Student: The target is a thioredoxin family protein.

Target sequence: MNVGIVFFGASWCRPCKAAWPLTQRMAEEFGVALDYVDVEYGDNRANDVTAIPTVRAYDEHGDMVAEIRGNVSQGQLDAFFGELS

Starting nanobody, numbered sequentially: QVQLQESGGGLVQPGGSLRLSCAASGSISDDYNSGWYRQAPGKQREPVAISFNDGSTEYAEPVKGRFTISRDNAQNKVYLQMNSLKPEDTAVYYCWLYQFDRYELSWGQGTQVTVSS

In silico complex, binder last:
């Protein structure tokens, strides 16, 4: 499993606050790297983000291979991480 | 998708004032946060001010007491009143808007503020 996970959010984003710990637990369970990116700060990976929270998986070449946009629920996280096999 | 357009930037002397406007076009829910961030040359962008959907506001420490964010929902506009401007306030200022019911985040194009003698 050669993917990295990025969670895009912001400190004022209530849906992000709910989704972040769920995403952390899933990344830990699956043994994959997880970065938090605050969309208000200058990380260029956030430049095309138009919904938060957004969770993306990138392969070793930097290509996006999975994404959840907006409503990040446990069920969506289950499906998202299931696709990374 | 909401489109955002900033205006009101310019060149001003230290101690001066400017009022930035952010005009939103398109359909907006009543349940949104909006705010401003800025980016100076060679620096990462940083938050400046937030207007929350409950009417409360928050300011970055360097601008507290000098900047005031406000909104006019009837005109779909958000404002940043900037008083007692300093050279360190020189940056491109961007507005943003987040609609909670759609999880939708929109960014403006930026307006330049330059504070110089």
């Amino acid at each position: 499993m050669n993917v990295g996970i990025v969670f895009f959010g912001a400190s004022w984003c209530r849906p992000c606050k709910a989704a972040w710990p769920l995403t952390q637990r899933m990344a830990e369970e699956f043994g994959v790297a997880l970065d938090y990116v605050d969309v208000e700060y200058g990380d260029n990976r956030a430049n095309d983000v138009t919904a938060i929270p957004t969770v993306r998986a990138y392969d070793e070449h930097g290509d996006m291979v999975a994404e959840i946009r907006g409503n990040v629920s446990q069920g969506q996280l289950d499906a998202f991480f299931g696709e990374l096999s | 998708q909401v489109q955002l357009q900033e205006s009101g930037g310019g060149l001003v002397q230290p101690g001066g004032s400017l009022r930035l406007s952010c005009a939103a076009s398109g359909s907006i829910s009543d349940d949104y946060n909006s705010g401003w961030y800025r980016q100076a040359p060679g620096k990462q962008r940083e938050p400046v001010a937030i207007s929350f959907n409950d009417g409360s506001t928050e300011y970055a420490e360097p601008v507290k007491g000098r900047f005031t964010i406000s909104r006019d929902n009837a005109q779909n506009k958000v404002y940043l009143q900037m008083n007692s401007l300093k050279p360190e306030d020189t940056a491109v200022y961007y507005c943003w808007l987040y609609q909670f019911d759609r999880y939708e985040l929109s960014w403006g194009q930026g307006t330049q503020v330059t504070v110089s003698s």

Tutor: All structures here are computer models, and the effects on binding are predicted from them rather than measured.

Student: What happens with I50A, Y103S and L105A in the binder?

Tutor: Predicted binding is greatly reduced, and no reliable complex emerges. In the starting design, I50 in CDR2 only grazes target W12. In CDR3, Y103 lies against target P15, G70 and N71, and L105 against V39 and I52. Their backbones also hydrogen-bond to target I52 and T50, respectively. Shrinking all three probably removes too much packing surface, though their shares can't be separated.

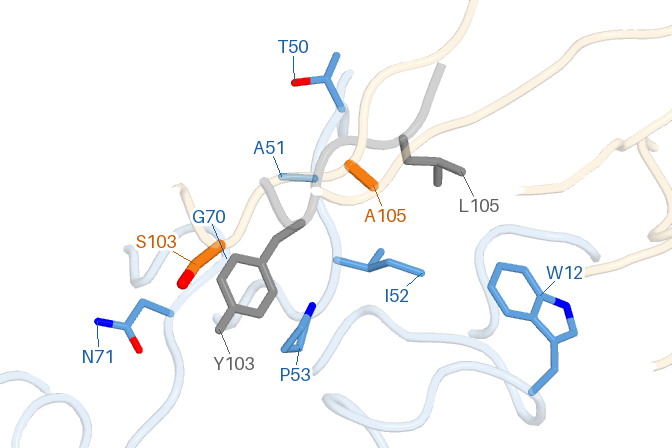
Y103S and L105A near target T50, I52, G70 and N71, with old side chains gray, new ones orange and target residues blue. Each close-up shows one of several predicted models, with close polar atoms joined by dashes; only those that persist from model to model count as bonds in the text.

Student: What about N33L, in CDR1?

Tutor: It is predicted to be helpful, and this mutant becomes the working design. Asparagine hardly reaches target W12, whereas leucine packs against it, plausibly because a nonpolar side chain suits the broad indole ring. Binder D31 also gains a salt bridge to target R14, and binder L105 now touches target T50.

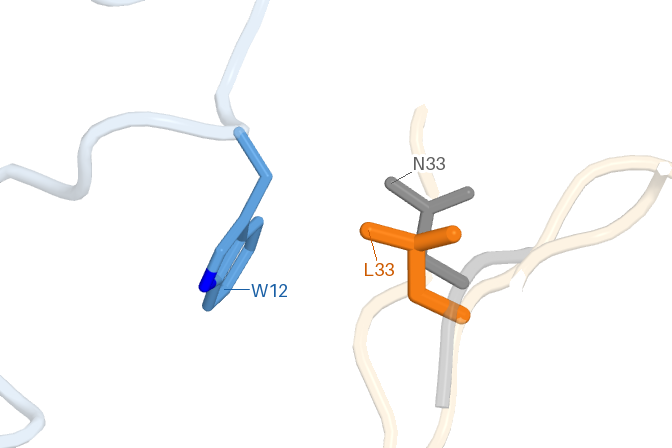
N33L beside target W12.

Student: And Y98E, in CDR3?

Tutor: That substitution is predicted to be very harmful, leaving no dependable binding pose. Tyrosine packs against target W12 and I52 and hydrogen-bonds to the I52 backbone. Glutamate likely fails because it removes the ring and puts a charge among nonpolar groups.

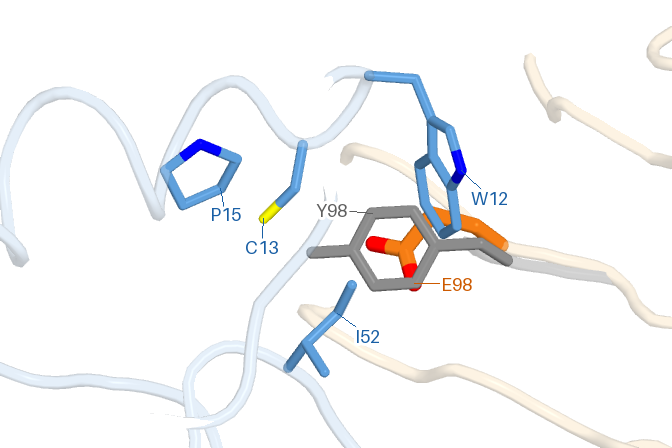
Y98E with target W12, C13, P15 and I52.

Student: How does the mutant with L33V, S34A and F100Y fare?

Tutor: Predicted binding is essentially unchanged, so the working design stays. Valine still touches target W12, and binder position 34 has no consistent contact either way. In CDR3, Y100 keeps phenylalanine's contact with target R14, adds P15 and hydrogen-bonds to the W12 backbone. Binder R45 loses target G42, however, and the extra contacts bring no net gain.

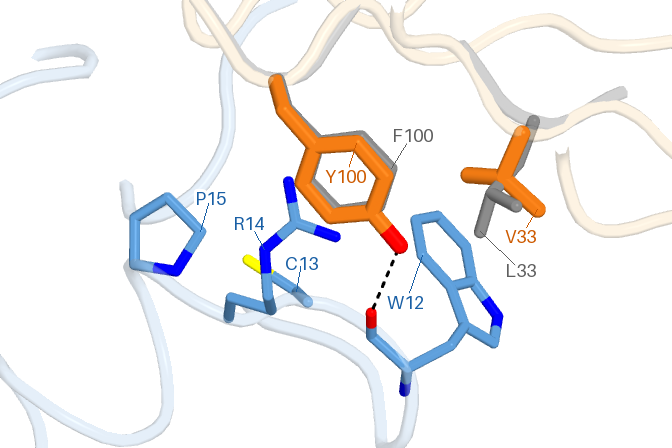
F100Y and L33V near target W12, R14 and P15.

Student: Suppose L33V comes with Y103H and L105F instead.

Tutor: The combination is predicted to be harmful and is dropped. V33 and H103 preserve the old contacts. F105 trades side-chain packing on target T50 for W12 and I52, while the binder's framework W107 gains T50 but loses V39 and a hydrogen bond to the V49 backbone. The bulkier F105 may displace its neighbor, but the more polar histidine could also contribute.

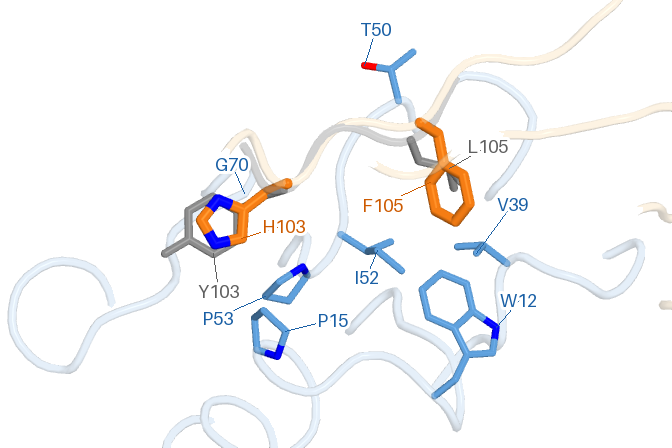
Y103H and L105F among target W12, P15, V39, T50 and I52.

Student: What do F100Q, Y103F and L105I do together?

Tutor: Predicted binding is improved, and all three enter the working design. Q100 touches target P15 as well as R14. F103 keeps all of tyrosine's contacts, and I105 swaps target V39 for W12 while holding on to T50. Binder Y98 picks up target C13, although the D31 salt bridge disappears. The loop may fit more snugly, but no single substitution can take the credit.

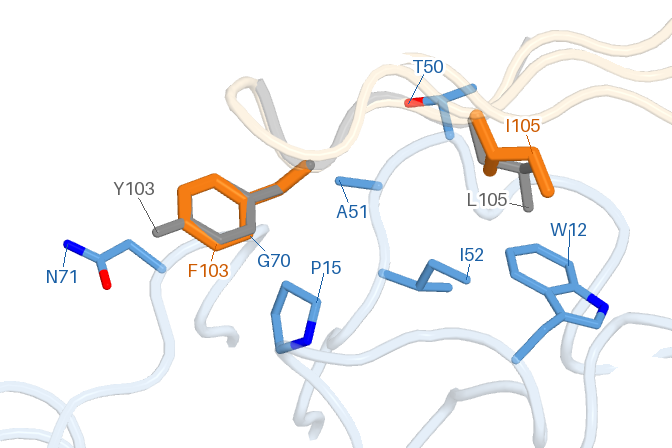
Y103F and L105I near target W12, P15, T50, I52 and N71.

Student: What about F52V, Y98L and F103L?

Tutor: They are predicted to be severely harmful, with no trustworthy pose. Three binder rings go at once: F52 in CDR2 from target W12, Y98 from W12, C13 and I52, and F103 from P15, G70 and N71. The replacements are still hydrophobic, which suggests that shape and reach matter too. Leucine also lacks the hydroxyl of Y98.

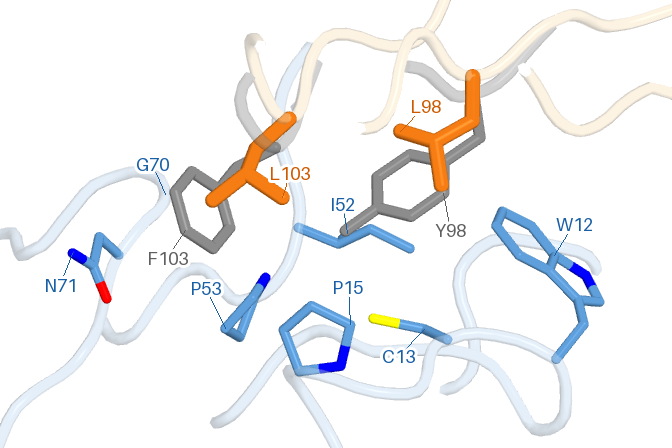
F103L and Y98L with target W12, C13, P15, I52 and N71.

Student: And W96M, at the base of CDR3?

Tutor: This one is predicted to be helpful, so it joins the working design. Methionine packs against target W12, as tryptophan did. In the binder framework, Y37 now touches and hydrogen-bonds to target E40, and Q44 meets Y41. Meanwhile binder I50 and I105 lose target W12, and W107 loses V39. A slimmer, flexible side chain may let the framework settle closer.

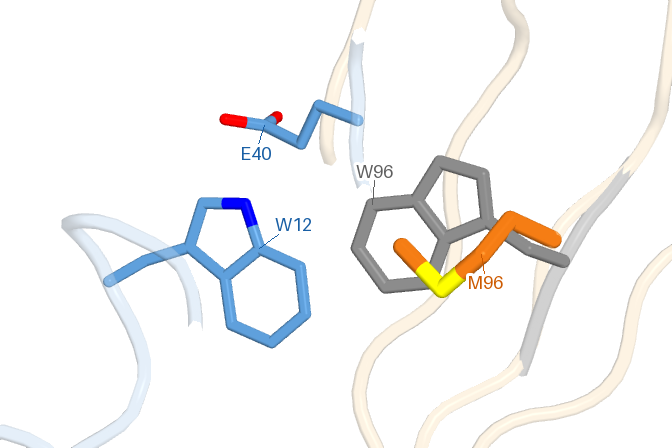
W96M with target W12 and E40.

Student: How about F52T, Y98R and F103W?

Tutor: Predicted binding is sharply reduced, and no convincing complex forms. Threonine removes a ring from target W12, arginine brings charge to the nonpolar patch around W12 and I52, and tryptophan may crowd P15, G70 and N71. Any of these could be responsible.

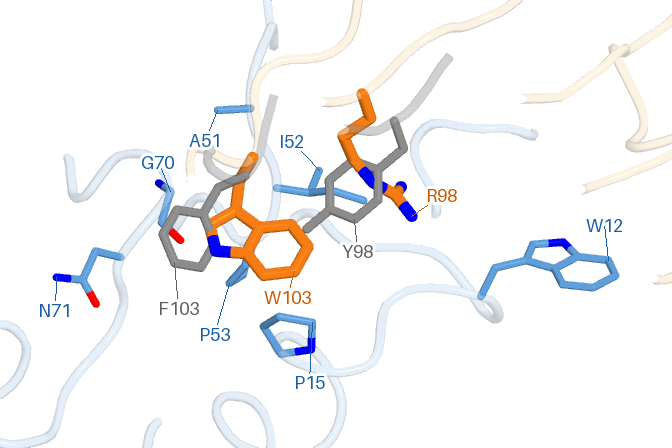
F103W and Y98R near target W12, P15, I52, G70 and N71.

Student: What if we take M96W, Q100Y and F103Y?

Tutor: That mutant is predicted to be very harmful. Locally little is lost: all three positions keep their partners, and Y100 adds a hydrogen bond to the target W12 backbone. But binder Y37 and Q44 let go of target E40 and Y41, even as R45 gains contacts there and binder I50 returns to W12. Restoring tryptophan probably undoes the framework fit, though that may not explain so large a drop.

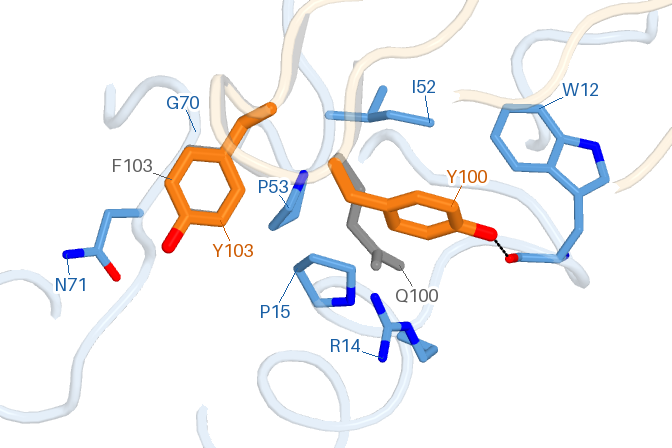
F103Y and Q100Y near target W12, R14, P15 and N71.

Student: What does L33I do?

Tutor: It is predicted to be harmless, with no real gain, so leucine stays. Isoleucine offers target W12 a similar nonpolar surface.

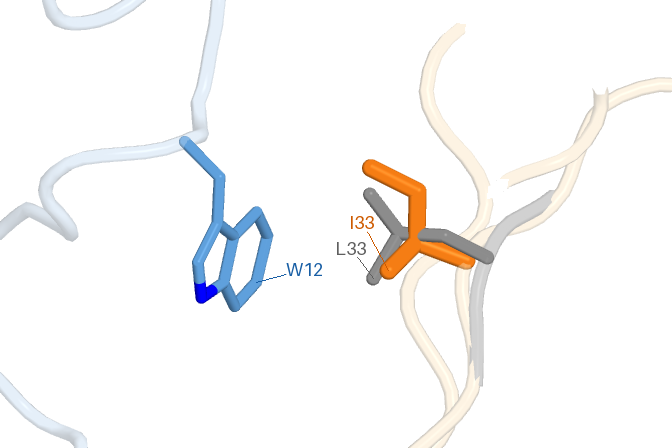
L33I beside target W12.

Student: And I105K?

Tutor: Predicted binding is greatly reduced. In the working design, isoleucine rests on target T50, A51 and I52. Lysine keeps T50, including the backbone bond, but leaves A51 and I52 for V39 and a hydrogen bond to the V49 backbone. Elsewhere, binder D31 and Q100 gain polar contacts with target R14, while R45 loses G42 and W107 loses E40. The cost of partly burying a charge likely outweighs the new bonds.

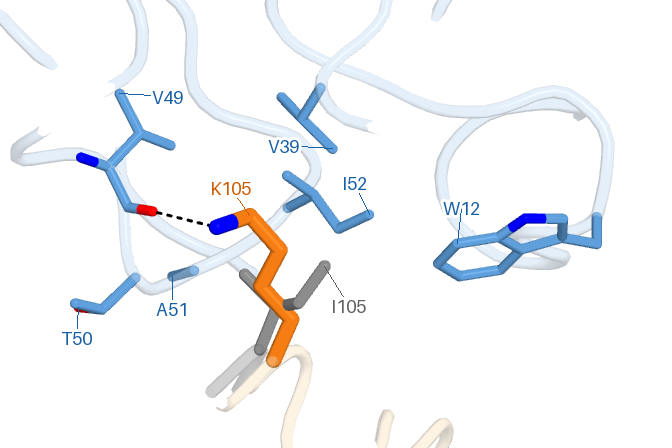
I105K among target V39, V49, T50, A51 and I52.

Student: What about L33Y?

Tutor: Predicted binding is about unchanged, and the substitution isn't kept. Tyrosine takes over leucine's packing on target W12, and binder W107 regains target V39 without evident benefit.

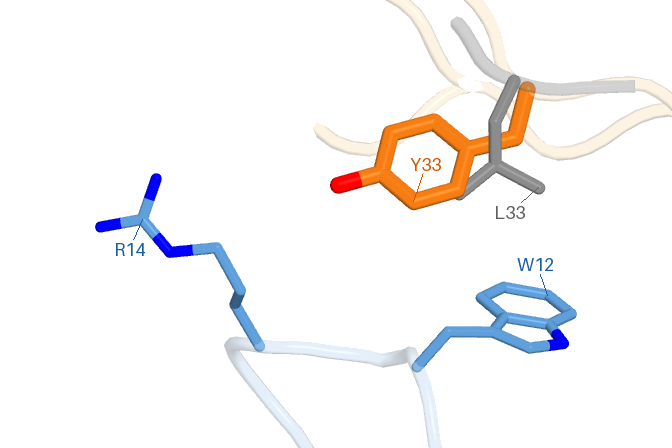
L33Y with target W12 and R14.

Student: How does Q100F fare?

Tutor: It is predicted to be harmless, and glutamine remains. Glutamine packs against target R14 and P15, while phenylalanine only brushes them and W12. That packing apparently contributes little.

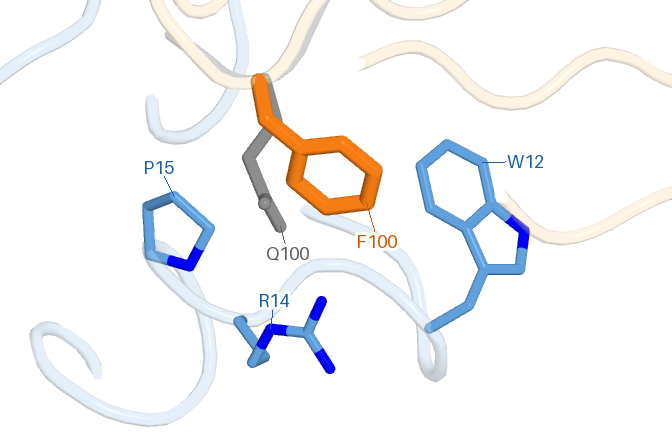
Q100F near target W12, R14 and P15.

Student: And F103Y by itself?

Tutor: Predicted binding is effectively unchanged, so we keep phenylalanine. Both rings cover target P15, G70 and N71, with the same backbone bond to I52. The hydroxyl seems dispensable, making it an unlikely sole cause of the drop seen with M96W and Q100Y.

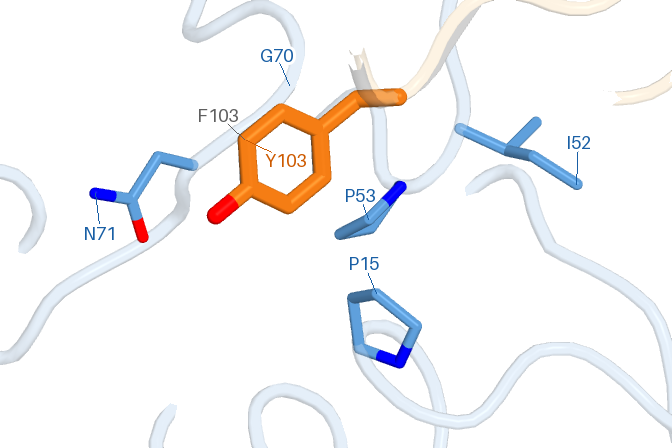
F103Y with target P15, I52, G70 and N71.

Student: What happens with L33F?

Tutor: It is predicted to be harmless, but no better than leucine, which stays. Both pack against target W12, so this spot seems to want nonpolar surface without demanding a particular shape.

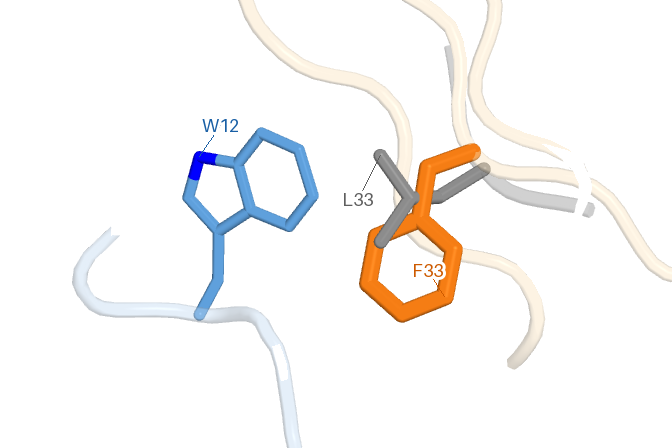
L33F beside target W12.

Student: And I105L?

Tutor: Predicted binding is practically unchanged, and isoleucine is retained. Leucine packs against target V39 instead of T50, A51 and I52, keeping the backbone bond to T50. Either side chain apparently finds enough nonpolar surface here.

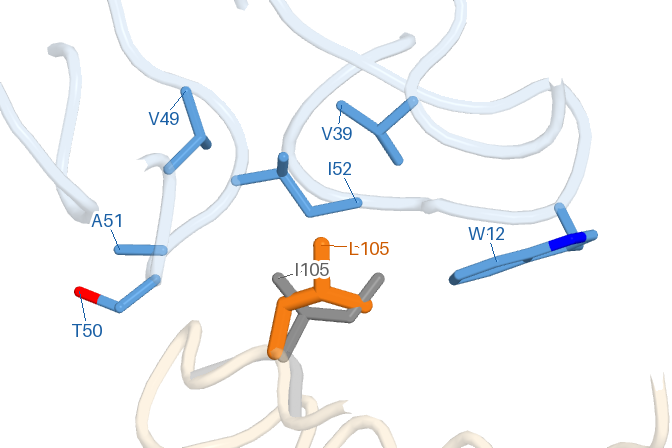
I105L among target V39, T50, A51 and I52.

Student: Which design comes out best overall?

Tutor: The working design with N33L, W96M, F100Q, Y103F and L105I. Its modelled interface is confident, and its predicted binding is greatly improved over the start.

Final sequence: QVQLQESGGGLVQPGGSLRLSCAASGSISDDYLSGWYRQAPGKQREPVAISFNDGSTEYAEPVKGRFTISRDNAQNKVYLQMNSLKPEDTAVYYCMLYQQDRFEISWGQGTQVTVSS

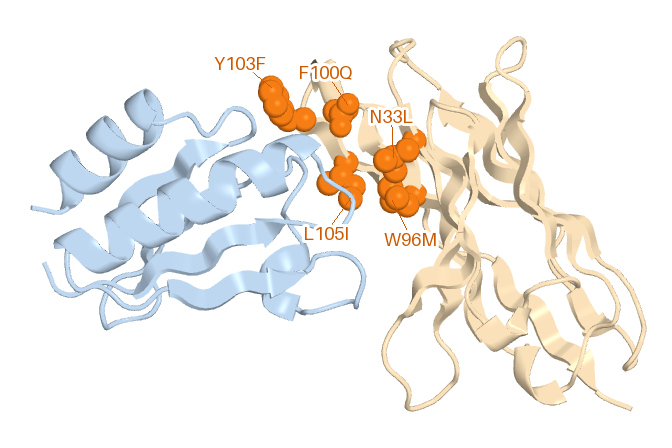
The whole final complex, with the target pale blue, the binder pale orange and side chains that differ from the start as orange spheres.

Student: So what does this target want from a binder?

Tutor: The predictions favor surrounding target W12 with nonpolar surface from binder positions 33, 52, 96 and 98. At 33, leucine, isoleucine, phenylalanine and tyrosine all serve. At 96, methionine beats tryptophan, seemingly by letting framework Y37 and Q44 join R45 and P47 around target E40 and Y41. Keep Y98, which also hydrogen-bonds to target I52, since every mutant replacing it loses a reliable pose. F52 is worth keeping too, though it never changes alone.

Binder positions 103 and 105 make backbone bonds to target I52 and T50. The predictions favor phenylalanine or tyrosine at 103 and isoleucine or leucine at 105, while 100 accepts glutamine or phenylalanine. They argue against glutamate at 98, lysine at 105, shrinking several contacting side chains at once, and assuming that an extra hydrogen bond makes a better design.